# Building a minibinder against the ParB chromosome-partitioning protein from Bacillota

Our target was the chromosome-partitioning protein ParB from Bacillota; the stretch we used may be one domain of it.

Target sequence: MAGKENESNRLFENEKVIEIEIERLRSFKDHPFKVTDDKEMHLLKDSIKQYGVLNPLIVRPVPDGVYEIISGHRRKYAAQRLGYRKVPVIIRVMNDEEAIIKMVDSVRP
Starting design, a 92-residue minibinder: SEEEIEREIDRIIEKFAKILIEIDRKARKLGITEEELFEMMLSEANDLAVGDPDIREILDRAGGNPNEAFLLIRRVLRRKLREFLEEYRRRQ

In silico complex, binder last:
Amino acid sequence: MAGKENESNRLFENEKVIEIEIERLRSFKDHPFKVTDDKEMHLLKDSIKQYGVLNPLIVRPVPDGVYEIISGHRRKYAAQRLGYRKVPVIIRVMNDEEAIIKMVDSVRP
Amino acid sequence: SEEEIEREIDRIIEKFAKILIEIDRKARKLGITEEELFEMMLSEANDLAVGDPDIREILDRAGGNPNEAFLLIRRVLRRKLREFLEEYRRRQ
């Protein structure tokens, strides 16, 4: 029984973690990691099944209420295959420090 | 222990060094910042770590509090990954 703490809005290294529906996550174009059912993916699935997603995905908002995955493509795939509906994420503004993070406004709190 | 975690993280980085270097080269063509690239690499390296059987044994020994063990693993990984990339670039 794992993952219950991952569903709450907890801080992760001083960043807010929220749960977002997997279907609202879009892959980063040409990300360098392969997303296949290889041995490493099976090991990741076993880890997530046992502990939940301990490492929140890093995402950034894009138009139309969608989030682009900056990191965590394998975690999204593994969680989706395990039947998760939502995954923990951190919304990041990388290098821009603007208030872009608040642009998850397409989803009401 | 932190010493055990440091040893296992060194092994993970060494095991996947070529993949991490390839990611660094390919991602530089993606028009993302160096901070975004590093965070991408850290996150992917963390996936490799939490799936690793020896790291999972450490998480199992943490009992009902795997979040604290994971956060320590992540902190060590962040530091050692940064050192690895700096060392690699210095050799180039």

Every structure here, and every gain, loss or tie, was computed, not measured at the bench.

1. We began with three substitutions, P53D and L59I in helix 3 and F70Y in helix 4. This variant probably bound the target far worse than the starting design, so the starting design stayed in place. In that design the binder's F70 nestled among F12, L54 and N55 of the target, L59 lay against the target's Y51, and P53 made only slight contact with L43. The model gave no reliable placement for the variant, so we can't read its new contacts. One possibility is that the polar hydroxyl of tyrosine suited the mostly greasy surroundings of F70 poorly, but with three changes at once none can be singled out.

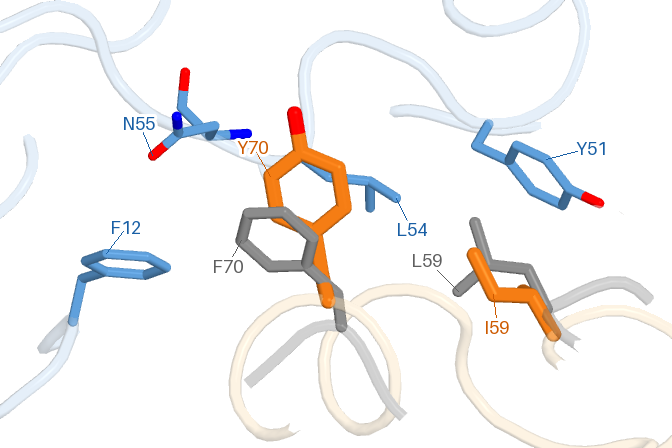
Close-up of F70Y and L59I, laid onto the earlier design's pose, with the old side chains in gray, the new ones in orange and target residues F12, Y51, L54 and N55 in blue. These views use one predicted model apiece and draw its polar contacts as dashes; a bond that most other predictions lack is treated as absent in the text.

2. Next came a single substitution at that helix 4 position, F70P. It yielded a binder that, compared to the best design so far, was predicted to grip the target far less firmly, and it was set aside. The phenylalanine had been resting on the target's F12, L54 and N55; with proline there, the model no longer settled on a trustworthy pose. Here the change stood alone, so the loss belongs to it. Proline lacks the broad aromatic ring and tends to disturb a helix, and either could plausibly account for the result.

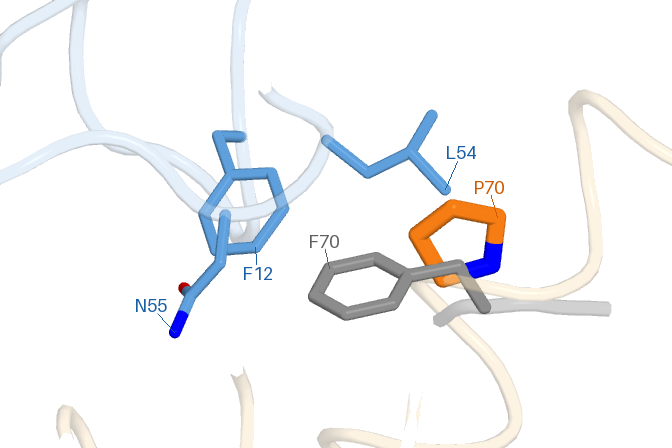
Close-up of F70P, laid onto the earlier design's pose, with target residues F12, L54 and N55.

3. The third variant paired F16W in helix 1 with E39R in helix 2. Together these substitutions were predicted to compromise affinity for the target severely, and the starting design was kept. The binder's F16 had leaned on the target's E40, while its E39 had formed a salt bridge with the target's R92. The variant's placement was too uncertain to show what replaced them. A likely contributor is charge: arginine at 39 would put a positive group near a positive target residue. The larger tryptophan may have mattered too, and this pairing can't separate them.

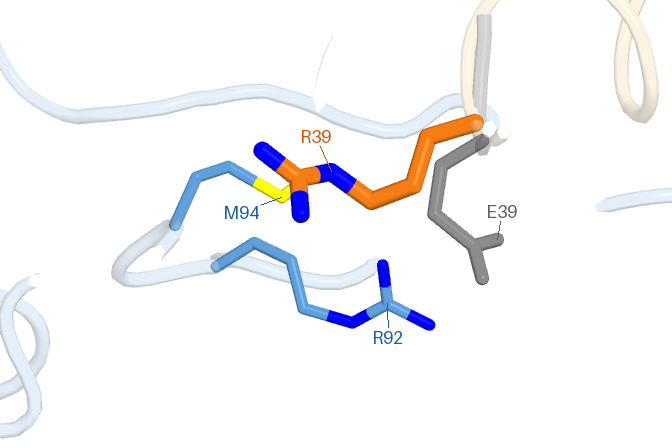
Close-up of E39R, laid onto the earlier design's pose, with target residues R92 and M94.

4. We then tried I32L, in the loop after helix 1, together with E39S in helix 2. The complex formed by the target and this binder was likely no different in strength from the one with the best design so far, so the starting design was retained. I32 had no lasting contact with the target, and L32 only grazed E97. At 39, the salt bridge to the target's R92 gave way to a hydrogen bond with the same arginine. D60 of the binder also lost its backbone hydrogen bond to Y51. Perhaps a small polar residue at 39 kept enough of the interaction with R92 to get by.

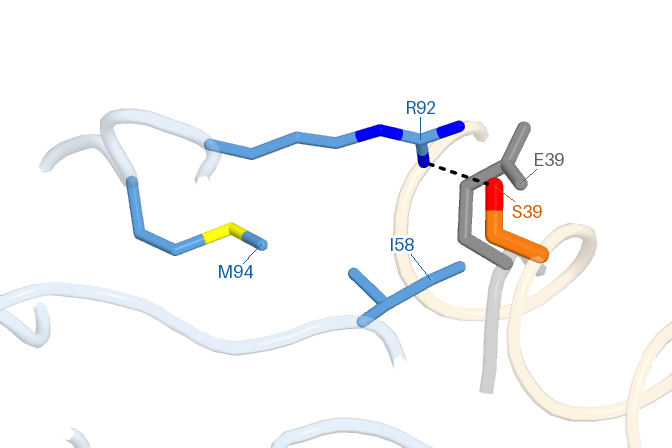
Close-up of E39S, with target residues I58, R92 and M94.

5. The next substitution was D47E, alone in helix 2. This variant probably bound the target far worse, and it was not carried forward. The binder's D47 had made a salt bridge with the target's R75 and had also rested against L44. Glutamate carries the same negative charge, yet the model could not place the variant with any confidence. Since charge was unchanged, the likelier problem is size: glutamate's side chain is longer, and this spot may have no room for it.

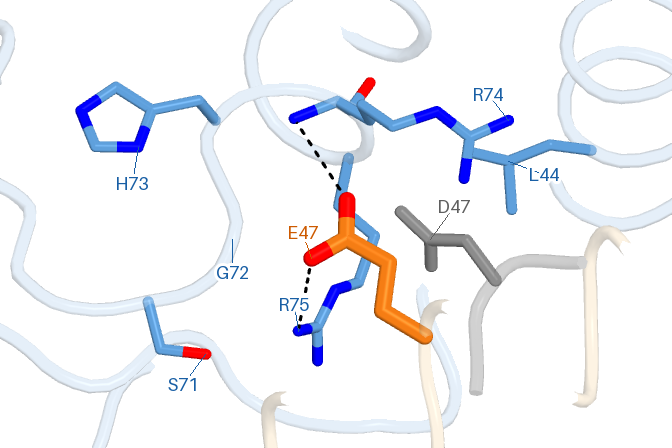
Close-up of D47E, with target residues L44, S71, G72, H73, R74 and R75.

6. Two neighbors in helix 2 changed together in the next variant, S43Y and E44L. The pair yielded a binder that, compared to the best design so far, was predicted to grip the target far less firmly, so the starting design remained. S43 had been hydrogen-bonded to the target's S71 and R75, with a further bond from its own backbone to R75. E44 had lain against the target's F33. No dependable pose emerged for the variant. The bulk of tyrosine where a small serine had sat is a reasonable suspect, but the loss of E44's charge came along with it.

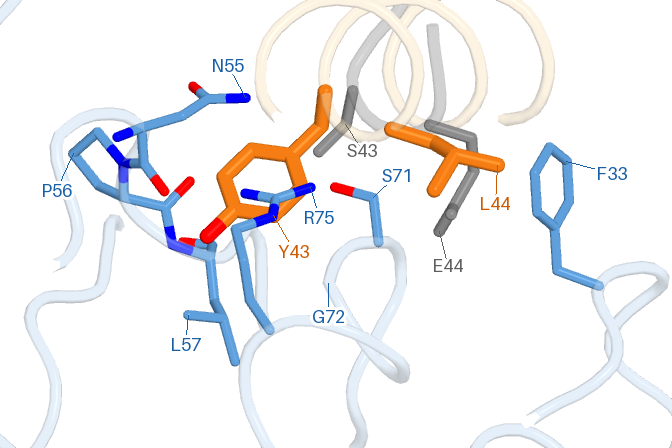
Close-up of S43Y and E44L, laid onto the earlier design's pose, with target residues F33, N55, P56, L57, S71, G72 and R75.

7. The seventh variant combined I23L in helix 1, D47S in helix 2 and F70W in helix 4. These substitutions were predicted, as a set, to compromise affinity for the target heavily, and they were dropped. I23 had rested on the target's F33, D47 had held R75 through a salt bridge, and F70 had sat against F12, L54 and N55. The model again failed to commit to a pose. Serine can't supply the negative charge that paired with R75, which may explain part of the loss; the shares of the other two changes stay unknown.

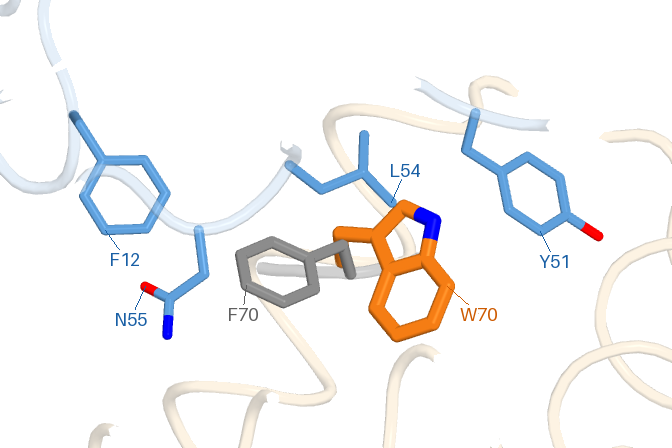
Close-up of F70W, laid onto the earlier design's pose, with target residues F12, Y51, L54 and N55.

8. Next we had I19Y in helix 1 with E36I in helix 2. The complex with this binder was likely tighter than with the best design so far, and both substitutions were carried forward. Y19 now brushed the target's F33, where I19 had made no steady contact. Residue 36 moved from M94 to E97, and the whole pose shifted. S43 gained contact with S71 and a hydrogen bond to the backbone of G72, while E44 formed a salt bridge with the target's R74. In exchange, E39 lost its salt bridge to R92, M40 came away from I70, and S43 lost its backbone bond to R75. The new salt bridge may have helped, but the two substitutions can't be told apart.

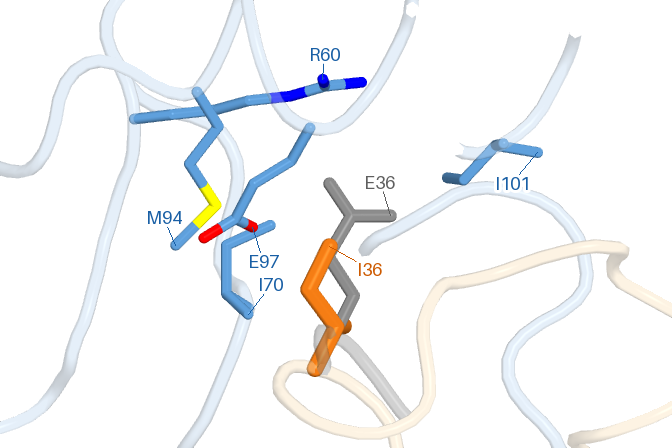
Close-up of E36I, with target residues R60, I70, M94, E97 and I101.

9. Working now from that design, we tested E44A in helix 2, R56Q in helix 3 and R78E in helix 4. This variant probably bound the target far worse, and the parent was kept. A44 still lay against F33 but lost the salt bridge to the target's R74. R56 had rested on D46 and S47 and bonded to Q50 and, through its backbone, Y51; Q56 merely skimmed S47 and Y51. E78 ended up close to the target's E13. E39 regained its salt bridge with R92 and M40 found P32, apparently without making up the difference. Charge is the plain reading, with salt-bridging lost at 44 and two negatives brought together at 78, though the blame can't be divided.

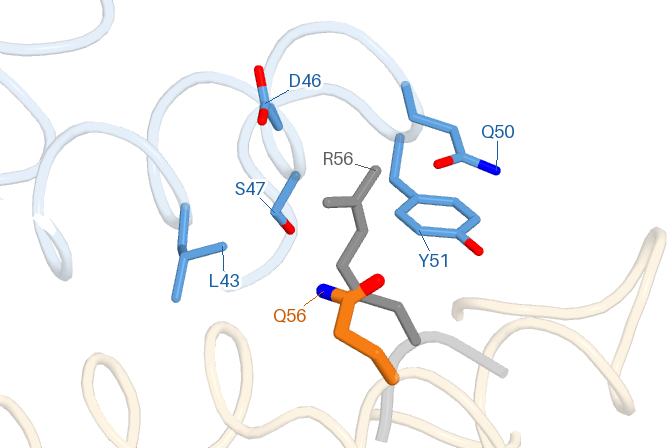
Close-up of R56Q, with target residues L43, D46, S47, Q50 and Y51.

10. The following variant carried L30R at the end of helix 1 and E39Y in helix 2. It was a binder that, compared to the best design so far, was predicted to grip the target less firmly, and it went no further. R30 kept its place against the target's D30 and added a hydrogen bond to the backbone of H31. E39 had been in light contact with I58, S71 and R92; Y39 turned up against M103 and V104 instead. R56 also let go of S47. The larger, uncharged tyrosine may have been the poorer fit, but this variant alone doesn't prove it.

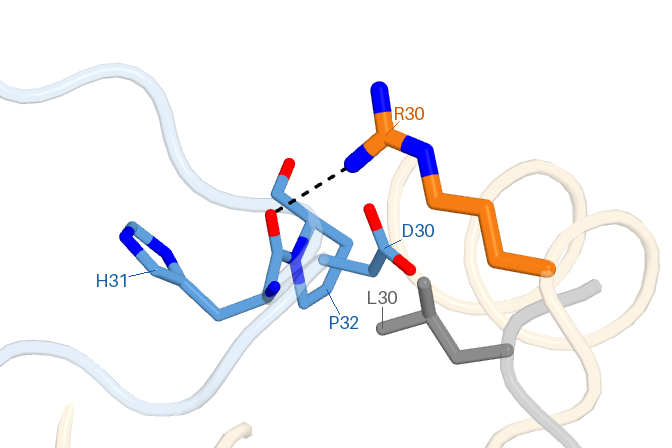
Close-up of L30R, with the old binder laid onto the new pose and target residues D30, H31 and P32.

11. We then looked at I36L in helix 2 with R56P in helix 3. Together they were predicted to compromise affinity for the target, and the parent design stayed. L36 traded E97 for the greasier I70, which sounds agreeable on its own. R56, however, had been in contact with D46, S47, Q50 and Y51, and P56 kept only a faint touch on Y51. S43 lost its contacts with S71 and G72, and D60 its bond to Q50. Proline has no charged, hydrogen-bonding side chain to replace arginine's, which probably hurt, although I36L may have contributed.

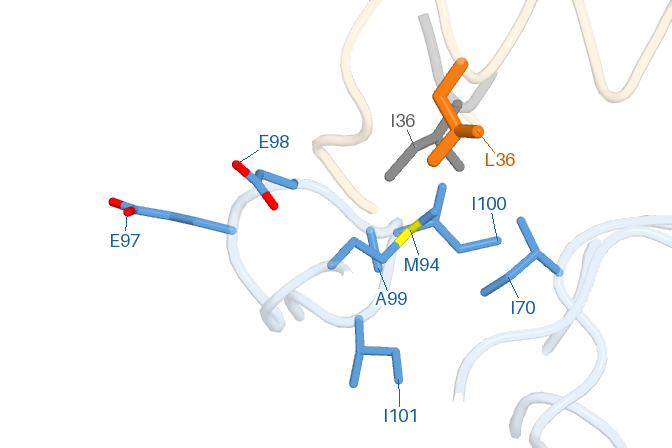
Close-up of I36L, with target residues I70, M94, E97, E98, A99, I100 and I101.

12. Here a single substitution, A27L, was made in helix 1. The complex with this binder was likely tighter than with the best design so far, and L27 was carried forward. Alanine had only grazed the target's P32, whereas leucine settled against both P32 and F33. Elsewhere I36 reached A99, M40 returned to I70, and the binder's R74 came up against E13, while S43 lost its contacts with S71. A larger greasy side chain beside a proline and a phenylalanine is a natural explanation, and no other change competes for the credit.

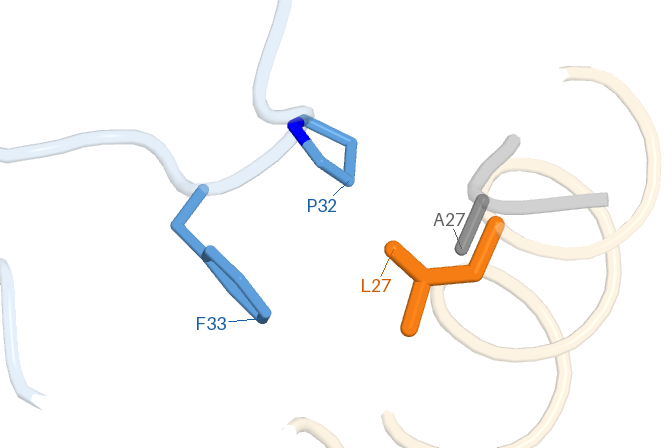
Close-up of A27L, with target residues P32 and F33.

13. On top of that came I9V in helix 1 and N46L in helix 2. This variant probably bound the target better, and both substitutions were kept. The contacts don't tell us why. Neither I9 nor V9 held on to the target, and residue 46 made the same light contact with N55 before and after. T33 even lost its contact with E98, and M40 its contact with F28. We can record the gain, but not assign it to either change.

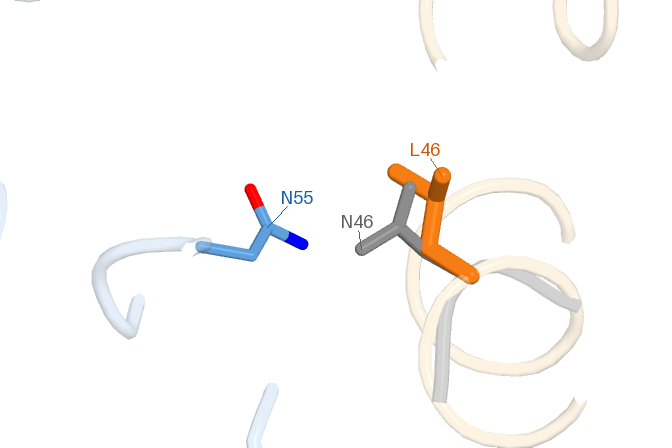
Close-up of N46L, with target residue N55.

14. Three substitutions followed: F16Y in helix 1, and S43G and E44D in helix 2. They yielded a binder that, compared to the best design so far, was predicted to grip the target more firmly, and all three were carried forward. Y16 stayed against the target's E40 and added a hydrogen bond to it. G43 gave up the bond to R75 and only skimmed N55, S71 and R75. D44 preserved both the contact with F33 and the salt bridge to the target's R74. I32 and M40 gained contact with F28, and E39 with I58. Tyrosine's hydroxyl probably helped beside E40, but the three changes were not tested separately.

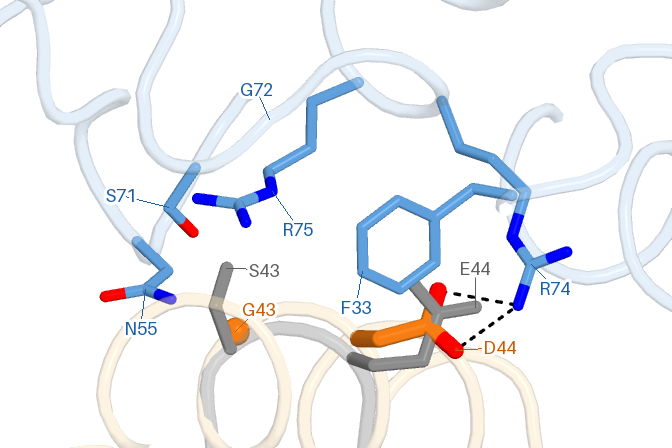
Close-up of E44D and S43G, with target residues F33, N55, S71, G72, R74 and R75.

15. The next variant changed two neighbors near the end of helix 1, K29E and L30R. These substitutions were predicted to spare affinity for the target, giving no reason to replace the best design so far. Residue 29 of the binder had no steady contact in either form. R30 kept its contact with the target's D30 and added hydrogen bonds to the backbone of the target's K29 and D30, while T33 picked up I100. Presumably these polar gains at the rim were worth little overall.

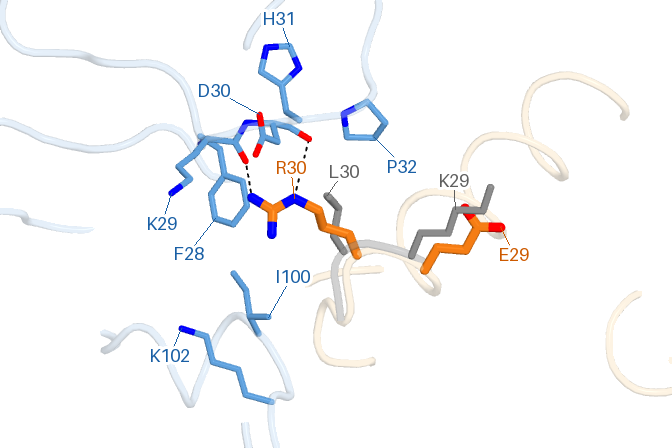
Close-up of L30R and K29E, with target residues F28, K29, D30, H31, P32, I100 and K102.

16. L30R then appeared again, now with T33S in the loop after helix 1 and R74K in helix 4. The complex with this binder was likely no different in strength from that with the best design so far, which was retained. R30 made the same contacts as in the previous variant. S33 kept the backbone-to-backbone hydrogen bond with A99 but lost touch with I101. K74 held the salt bridge to the target's E13, left F12 and gained a hydrogen bond to N55. Lysine and arginine share a positive charge, which likely explains why the swap at 74 was tolerated.

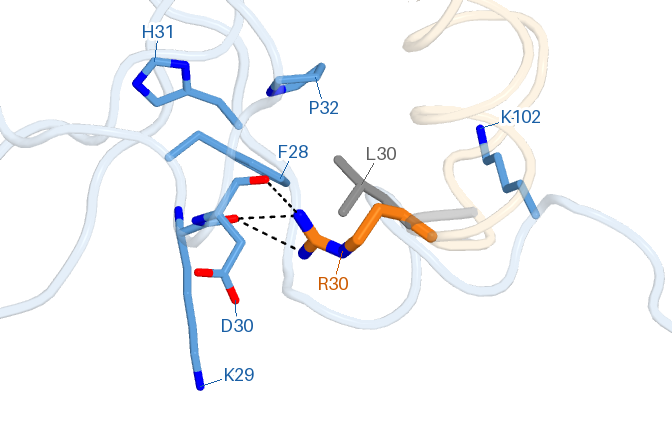
Close-up of L30R, with target residues F28, K29, D30, H31, P32 and K102.

17. T33S also returned, this time with N67Q in helix 4. This variant probably bound the target about equally well, and the best design so far was not replaced. S33 had no lasting contact left, having lost both the backbone bond to A99 and the contact with I101. Q67 lightly touched F12 as well as L54, where N67 had touched only L54. The contacts don't fully explain the tie; perhaps this loop position simply carries little of the binding.

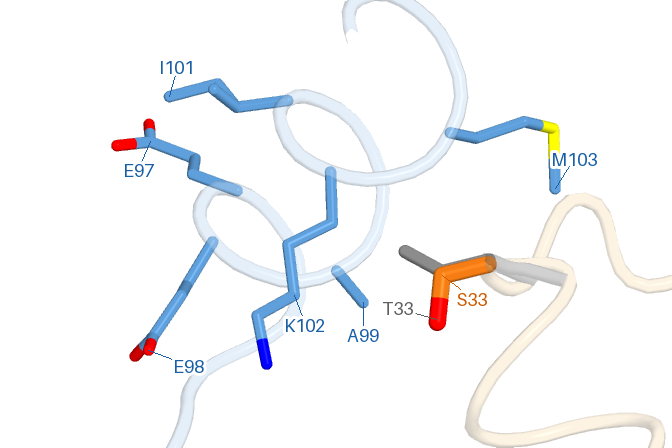
Close-up of T33S, with target residues E97, E98, A99, I101, K102 and M103.

18. Finally, M40T was made alone in helix 2. It yielded a binder that, compared to the best design so far, was predicted to grip the target less firmly, and methionine stayed. M40 had been lying against F28, F33 and I70; T40 made only passing contact with I70 and S71. I32 also lost F28 and E39 lost I58, while the binder's R74 gained a hydrogen bond to N55. Threonine is smaller and more polar, so it probably couldn't fill the greasy space methionine had occupied.

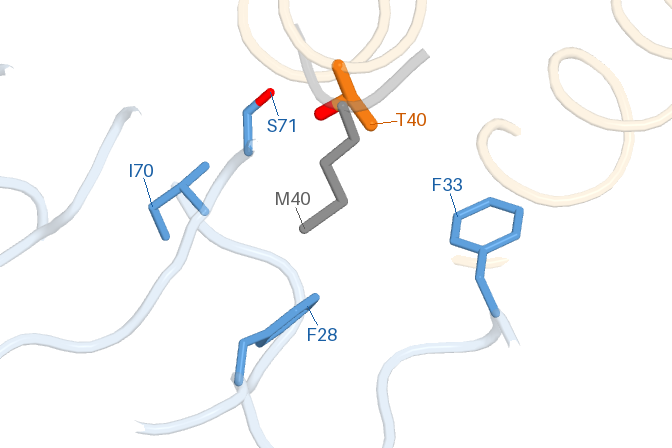
Close-up of M40T, with target residues F28, F33, I70 and S71.

The overall best was therefore the variant from paragraph 14, predicted to bind far better than the starting design. It carried I9V, F16Y, I19Y, A27L, E36I, S43G, E44D and N46L.

Final design: SEEEIEREVDRIIEKYAKYLIEIDRKLRKLGITEEILFEMMLGDALDLAVGDPDIREILDRAGGNPNEAFLLIRRVLRRKLREFLEEYRRRQ

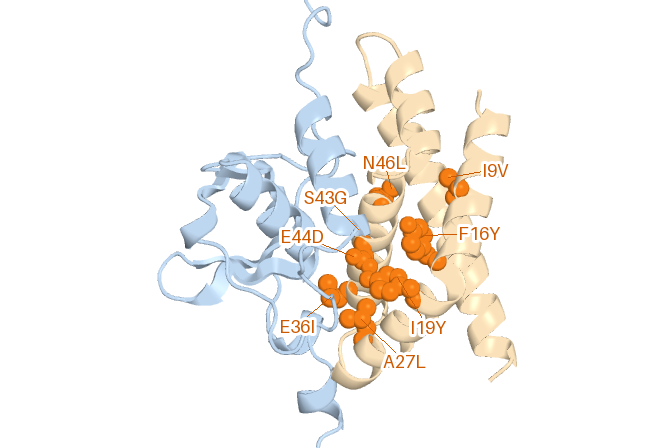
The whole final complex, with the target in pale blue, the binder in pale orange and the side chains that differ from the start shown as orange spheres.

So what does this target want from a binder? The predictions favor a greasy center, formed by binder positions 23, 27, 36 and 40 against the target's P32, F33, F28, I70 and M94. The clearest evidence is at 27, where leucine improved on alanine, and at 40, where threonine was worse than methionine. Isoleucine at 36 arrived in a better pair, but its own share is unproven.

Around that center, the predictions favor acids facing the target's arginines. D47 is the strictest case: glutamate alone was far worse, so both charge and length seem to matter. At 44, the acidic residues kept a salt bridge with the target's R74, and the variants without an acid there fared far worse, though always alongside other changes. Position 39 looks more forgiving, since serine came through in a neutral pair, but arginine and tyrosine both appeared in losing ones.

At the other end, keep phenylalanine at 70, against F12, L54 and N55. Proline alone was far worse there, and tyrosine and tryptophan featured only in variants that failed badly. Arginine at 56 and a positive charge at 74 also look worth keeping, as does a positive residue at 78, facing E13. At 43, small residues are the safer choice. Positions 30 and 33 appear tolerant and offer little to gain.

What to avoid, then, is positive charge near R92, negative charge near E13, proline within the contacting helices, and extra bulk where the fit is already close. Where substitutions traveled together, treat these as leads to be tested one at a time.